Q: The target is the head completion nuclease from Fletchervirus.

Target sequence: MPEFKQGFYKPINPEKYIDDVTNIIYRSSWEYKFMLWCDNNAGVLKWASESIIIPYEFLGKKHRYFPDFYIEVKDKDNNIKKYLIEIKPQKDAIFKKPKIITEKNKKRVVEQALTVSKNQAKWEAAREFCRINNMEFMVLTENELFK

Starting minibinder: DPEEVIRIKKEIIEELKQVLEQLKRRNNPNNQPVIEYLRWVIRELDKDLLRAIIKLREKKRRRR

Computed backbone of the complex, before any changes:
């Protein structure tokens, strides 16, 4: 829908957004589609983009993780459920092992291995944060939300 | 520089081995596919390193 893959999102229902409504930034078409869903879905009561910071460690160093979204949704029993959401396209969320490592793909394979491992560390920290705060952490691909 | 290339390959392998050990110590079964992948990557990079070492040693012998 947007002409560029990143930009400012202007909500139709700004009262649902928790933070500064004039500073909502999407960095991919999938983030834009998720914002549209949050904005226009009556079951989504409140939402925010990159509002929570979760510390984690990887290889002995401290890092900070900013999950893509926080949402509050009403389920079918009228209970409010709280979620932290990471939008990860299927090609990036599912690690695909090449059949062989060649000189051409070696650097990319090493980078992917480090990235997948770092994601395990930060998502484990996010799951613990959610457990403590009565929230659920979800990593979503295009297969889960936009079909 | 072949010797610098070999040094860099060793450093990459050591970094991945540290990552592998961290994942194994977490005792989280969700990490098992990543652990298996890291083992495969390290094995393939060890083969690549060995090829580079052999090539350098053959080059040094021919200089004599």
């Amino acid at each position: 829908m947007p002409e560029f893959k990143q930009g400012f999102y202007k909500p139709i229902n700004p009262e649902k957004y928790i933070d500064d409504v004039t500073n909502i930034i999407y960095r991919s078409s999938w983030e834009y589609k998720f914002m549209l869903w949050c904005d226009n879905n009556a079951g989504v009561l409140k939402w925010a983009s990159e509002s929570i910071i979760i510390p984690y460690e990887f290889l002995g160093k401290k890092h900070r993780y900013f999950p893509d979204f926080y949402i509050e949704v009403k389920d079918k029993d009228n209970n409010i459920k709280k979620y932290l959401i990471e939008i990860k396209p299927q090609k990036d969320a599912i690690f695909k092992k090449p059949k062989i490592i060649t000189e051409k793909n070696k650097k990319r394979v090493v980078e992917q291995a480090l990235t997948v491992s770092k994601n395990q560390a930060k998502w484990e920290a996010a799951r613990e944060f959610c457990r403590i705060n009565n929230m659920e952490f979800m990593v979503l691909t295009e297969n889960e939300l936009f079909k | 520089d072949p010797e610098e290339v070999i040094r860099i390959k060793k450093e990459i392998i050591e970094e991945l081995k540290q990552v592998l050990e961290q994942l194994k110590r977490r005792n989280n079964p969700n990490n098992q596919p990543v652990i298996e992948y890291l083992r495969w990557v390290i094995r393939e990079l060890d083969k690549d390193l060995l090829r580079a070492i052999i090539k350098l040693r053959e080059k040094k012998r021919r200089r004599r």

A: Every structure and every shift in binding here comes from computation, not measurement.

Q: The first candidate is I12->Y/Q18->F/V19->W in the binder's first helix, plus D48->Y in its second. The starting design has no reliable docking from which to read contacts. Tighter or looser binding?

A: Looser, by prediction. Four added aromatics yield no definite placement, and the starting design stays the current lead.

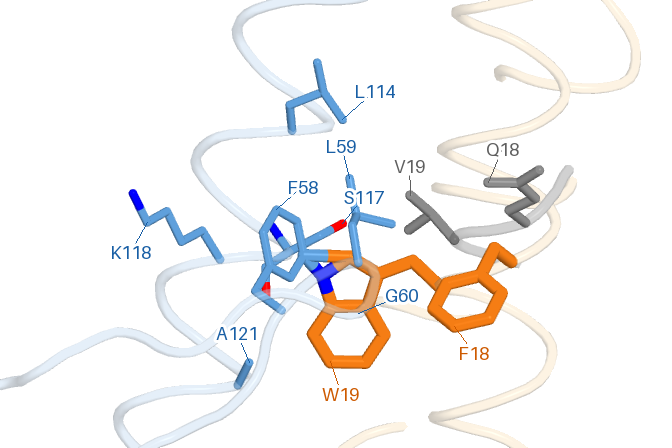
V19->W and Q18->F near target F58, L59 and L114, with old side chains gray, new ones orange and target residues blue. Here and below, any dashes link polar atoms that lie close in one sampled model; only those that persist from model to model count as bonds in the text.

Q: Is binding better after K9->Y/N28->S, in the first helix and the loop, or not?

A: Not better; predicted binding is about unchanged. The docking remains too uncertain to interpret.

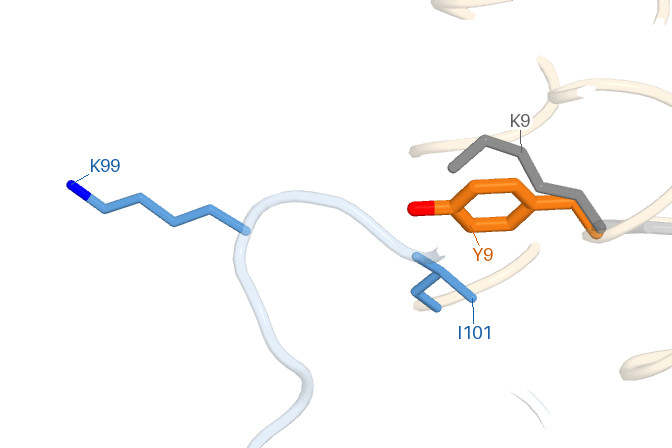
K9->Y near target K99 and I101, with the old binder laid onto the new pose.

Q: Rate N28->H/V41->I, in the loop and second helix: helps, hurts, or neutral?

A: It hurts predicted binding. There are no dependable contacts to explain why.

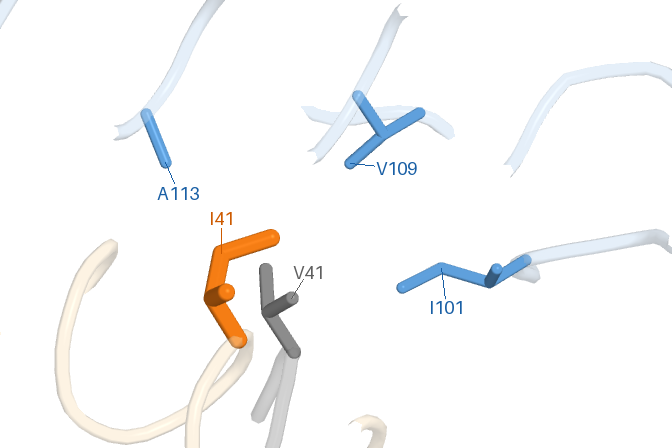
V41->I near target I101, V109 and A113.

Q: Is the D48->H candidate worse at binding than the current lead?

A: No, they're predicted to be comparable, and neither settles clearly on the target.

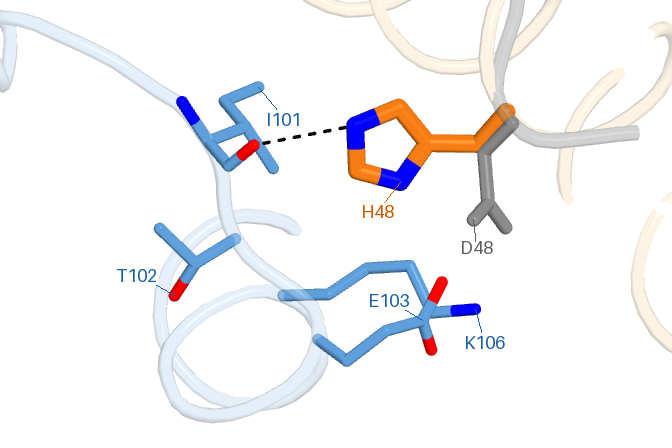
D48->H near target I101, E103 and K106.

Q: Does Q22->Y/V34->N, one replacement in each helix, bind more tightly than the current lead?

A: No, about as tightly in the model, with its placement still unresolved.

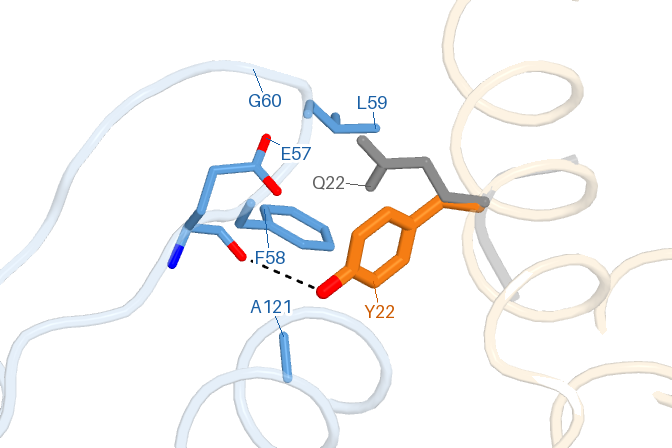
Q22->Y near target E57, F58 and L59.

Q: Tighter or looser after L23->F/E44->L, again one in each helix?

A: Far tighter, by prediction, and this becomes the current lead. It now docks convincingly: binder F23 rests against target S117, Q120 and A121 on a helix, and binder L44 against target P98, I100 and I101 in a loop. Leucine probably suits that nonpolar patch better than a charged glutamate, while phenylalanine offers the helix a broad face. Neither can be credited alone.

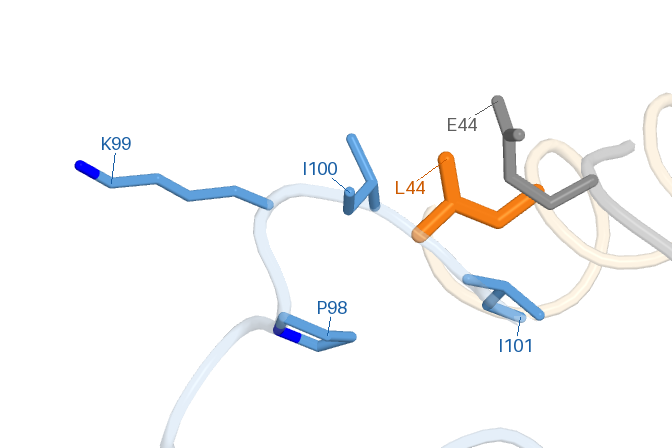
E44->L near target P98, I100 and I101.

Q: Binder I6, early in the first helix, makes no lasting target contact. Is binding better after I6->V, or not?

A: Not better; essentially unchanged in the prediction, so it isn't kept. Valine also stays off the interface, which probably explains that.

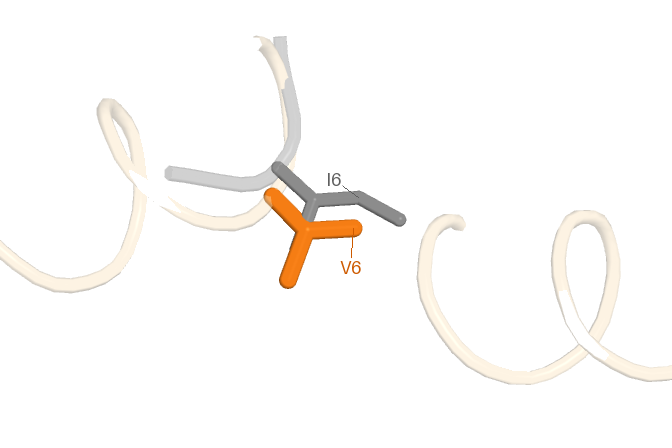
I6->V, with no target residue close enough to draw.

Q: Binder I12 touches target V110, and binder R26 forms a salt bridge with target E124. In the second helix, binder N31 hydrogen-bonds to target Q120 and E124, and binder L44 covers the nonpolar loop patch. How does I12->L/R26->E/N31->Q/L44->K rate?

A: It hurts predicted binding badly, and the docking becomes unreliable. Plausibly, glutamate repels target E124 and lysine puts a charge on the nonpolar patch, though the effects aren't separated.

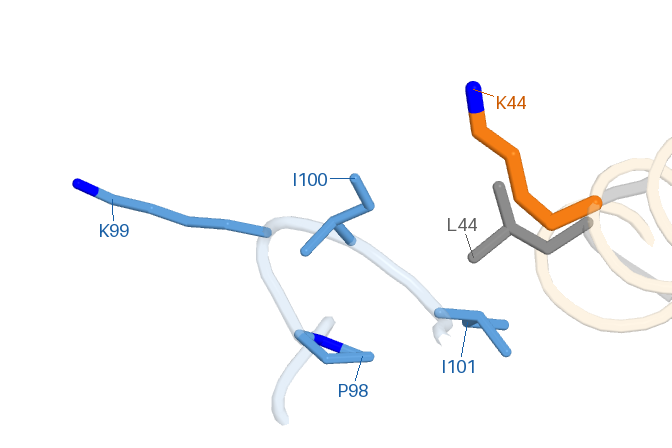
L44->K near target P98, I100 and I101.

Q: Binder Q22 hydrogen-bonds to the backbone of target L59, and binder F23 lies on target S117, Q120 and A121. Is Q22->I/F23->M worse than the current lead?

A: Yes, predicted to be far worse, with no trustworthy placement. Isoleucine's side chain cannot hydrogen-bond, and methionine lacks the rigid ring; either loss could be responsible.

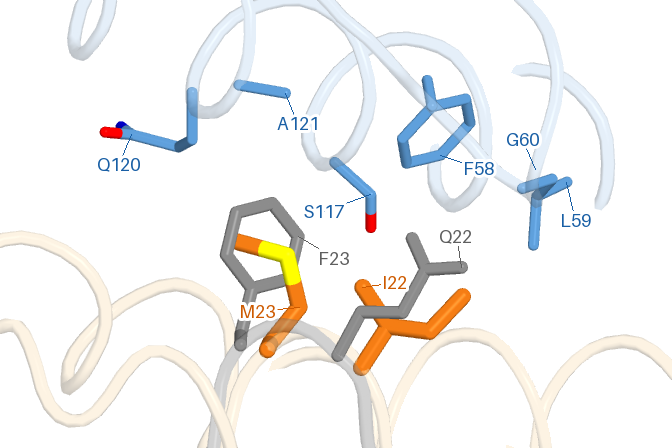
F23->M and Q22->I near target L59, S117, Q120 and A121.

Q: Binder D48 touches target I101 and sits near the like-charged target E103. With the ring at 23 also replaced, does F23->V/D48->E bind more tightly than the current lead?

A: No, less tightly in the model, and the binder shifts. Its E48 forms a salt bridge with target K106, but its V23 reaches only target Q120, and its first helix loses contacts with target V110 and L114. The lost packing may outweigh the gains.

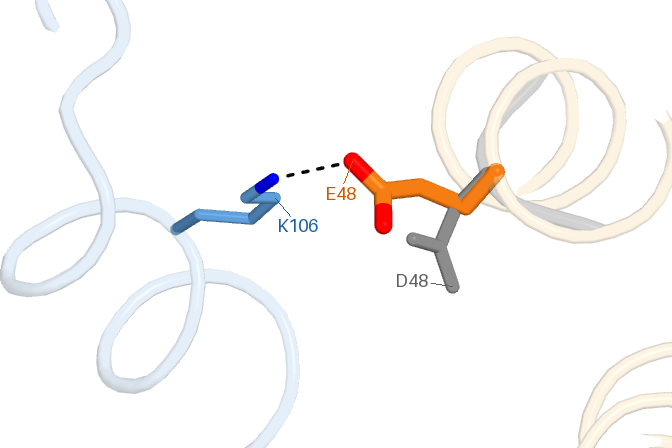
D48->E near target K106, with the old binder laid onto the new pose.

Q: Binder N28 hydrogen-bonds to target E124, while binder L38, in the second helix, only grazes target A113 and S117. Tighter or looser after N28->Y/L38->W?

A: Much looser, by prediction, with no clear docking left. The bulky rings may not fit, and the asparagine's hydrogen bond may be missed.

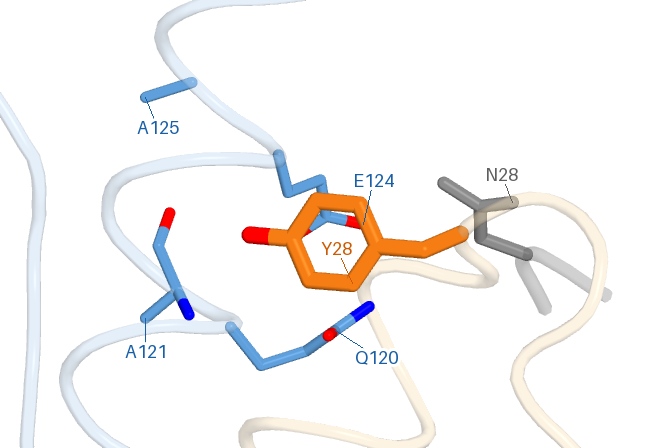
N28->Y near target Q120, A121 and E124, with the candidate laid onto the earlier design's pose.

Q: Binder W40, in the second helix, leans on target K97 and P98 and hydrogen-bonds to the latter's backbone. Is binding better after W40->H, or not?

A: Better, yes, in the prediction, making this the current lead. Histidine keeps the same contacts, so they don't explain the gain. Perhaps a smaller, more polar ring suits this loop.

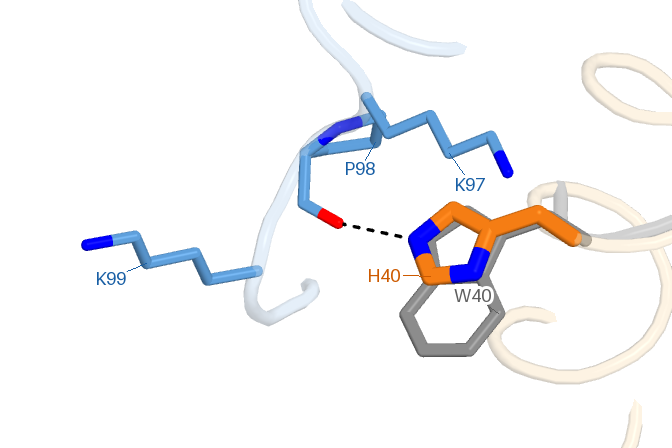
W40->H near target K97, P98 and K99.

Q: Binder R26 pairs with target E124, and binder V34 touches target V116 and Q120. Does R26->K/V34->I help, hurt, or do neither?

A: It helps predicted binding, and both replacements carry forward. Lysine keeps the salt bridge and also nestles against target E124, while isoleucine additionally reaches target F95. A closer fit at either site could account for it.

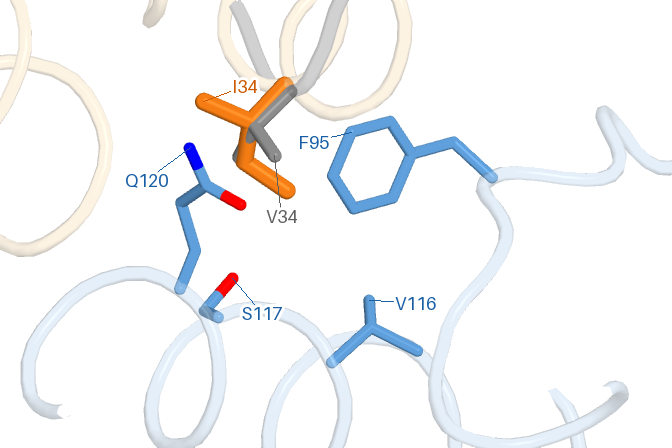
V34->I near target F95, V116 and Q120.

Q: Binder I34 now meets target F95, V116 and Q120. Is I34->F worse at binding than the current lead?

A: Yes, worse as computed. The ring adds target S117, but binder F23 loses that contact, and binder Q22 loses its hold on target F58 and L59. The extra bulk probably nudges the first helix away.

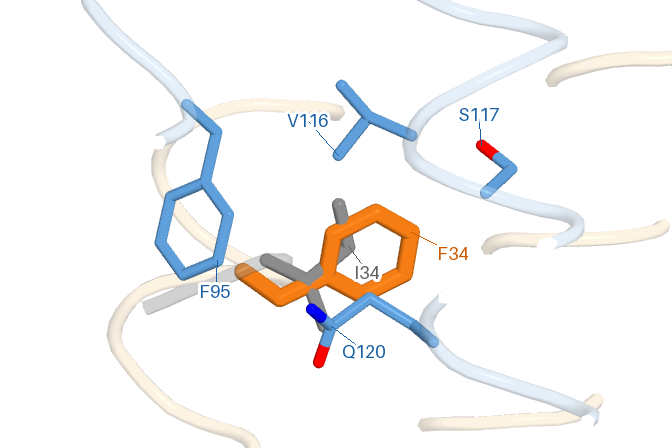
I34->F near target F95, V116, S117 and Q120.

Q: Binder E15, in the first helix, rests on target L59. Does E15->D bind more tightly than the current lead?

A: No, it's expected to bind less tightly. Aspartate scarcely reaches target L59, and binder Q22 slips off target F58. Glutamate's extra methylene probably supplies useful nonpolar contact.

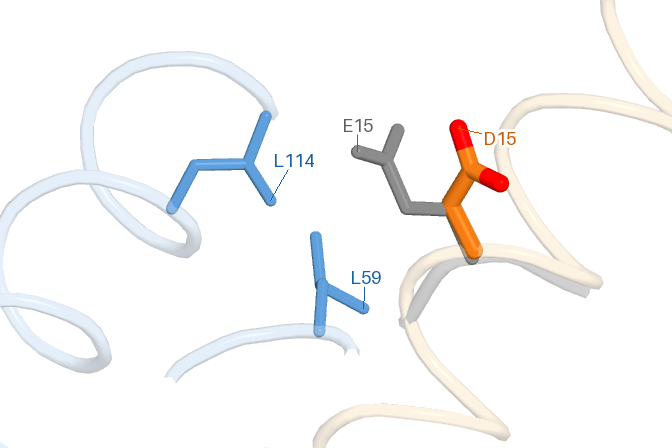
E15->D near target L59 and L114.

Q: Binder K9 forms a salt bridge with target E103 but sits near the positive target K106. Binder I12, E15 and second-helix P33 touch target V110, L59 and F95, respectively. Tighter or looser after K9->T/I12->D/E15->L/P33->G?

A: Tighter, by prediction, and it becomes the current lead. Threonine hydrogen-bonds to target K106, aspartate still touches target V110, leucine spans target L59 and L114, and glycine merely brushes target F95. Less repulsion and better hydrophobic contact are plausible reasons, but no replacement is isolated.

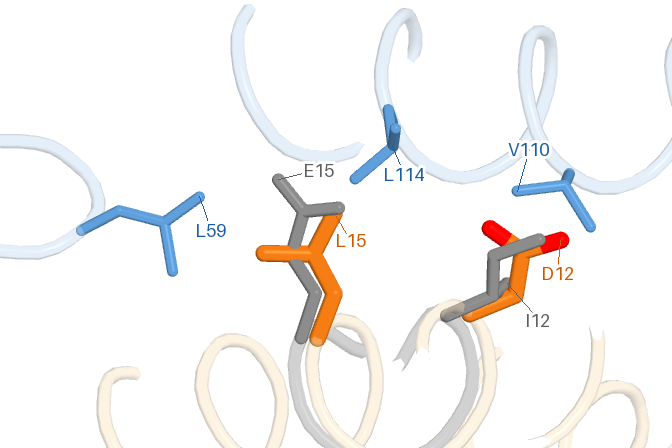
E15->L and I12->D near target L59, V110 and L114.

Q: In the second helix, binder N30's backbone hydrogen-bonds to target Q120, and binder L45 contacts target I101, K106 and V110. Is binding better after N30->K/L45->E, or not?

A: Not. It's predicted to be worse. Lysine lands near the positive target R127, and glutamate pairs with target K106 but leaves target V110. Repulsion and lost hydrophobic contact may outweigh the salt bridge.

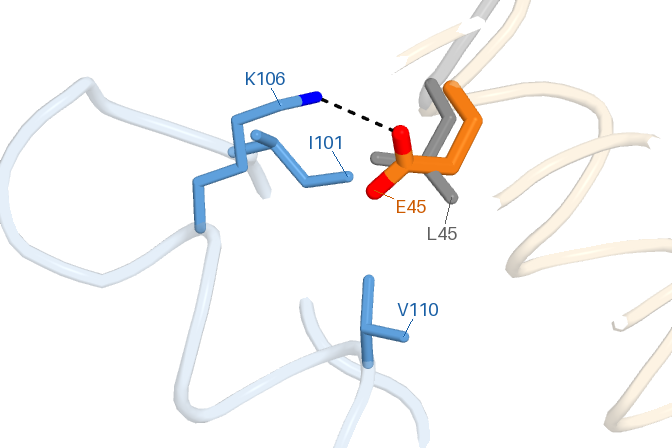
L45->E near target I101, K106 and V110.

Q: Binder L15 spans target L59 and L114, binder F23 lies along the target helix, and binder K26 and N28 both engage target E124. Rate L15->F/F23->Q/K26->Q/N28->R: helps, hurts, or neutral?

A: It hurts greatly in the prediction. Phenylalanine keeps the leucine's partners and arginine forms a salt bridge with target E124, but both glutamines make only glancing contact, and binder N31 loses its bond to target E124. A weakened grip on that helix is the likely cause.

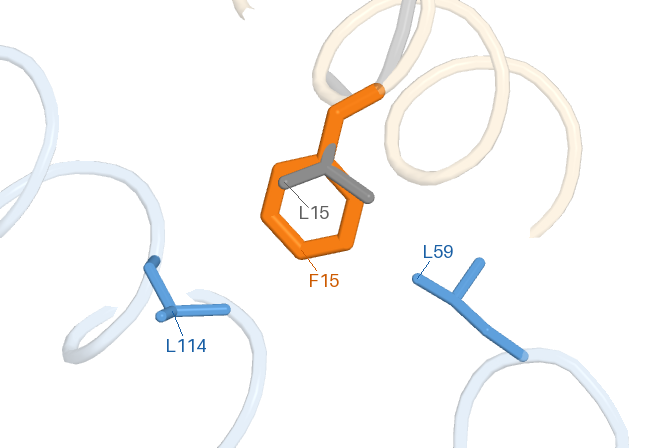
L15->F near target L59 and L114.

Q: Which design is best overall?

A: The one carrying K9->T/I12->D/E15->L/L23->F/R26->K/P33->G/V34->I/W40->H/E44->L. It is predicted to bind far better than the start, with a confidently modelled interface.

Its sequence: DPEEVIRITKEDIELLKQVLEQFKRKNNPNNQGIIEYLRHVIRLLDKDLLRAIIKLREKKRRRR

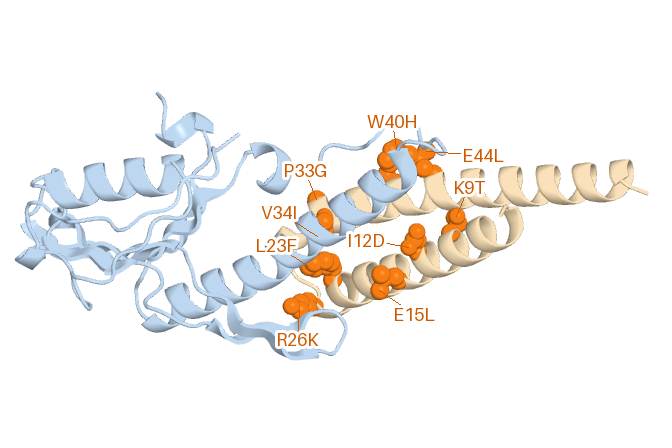
The whole final complex, target pale blue and binder pale orange, with side chains that differ from the start as orange spheres.

Q: What does this target want from a binder?

A: The predictions favor well-sized hydrophobic side chains: phenylalanine at binder position 23 against target S117, Q120 and A121; leucines at 44 and 45 around target I101; leucine at 15 across target L59 and L114; and isoleucine at 34, which joins binder Y37 on target F95 and V116.

Around these they favor polar partners: binder K26, N28 and N31 for target E124, binder Q22 and H40 for the target's backbone, and binder T9 and D48 for target K106. Most of these preferences are inferred from grouped replacements or modelled contacts.

Single replacements favor histidine over tryptophan at binder position 40, and argue against phenylalanine at 34 or aspartate at 15. Less directly, the predictions discourage losing the ring at 23, putting charge at 44 or 45, adding bulky rings at 28 and 38, and placing like charges beside target E124 or R127.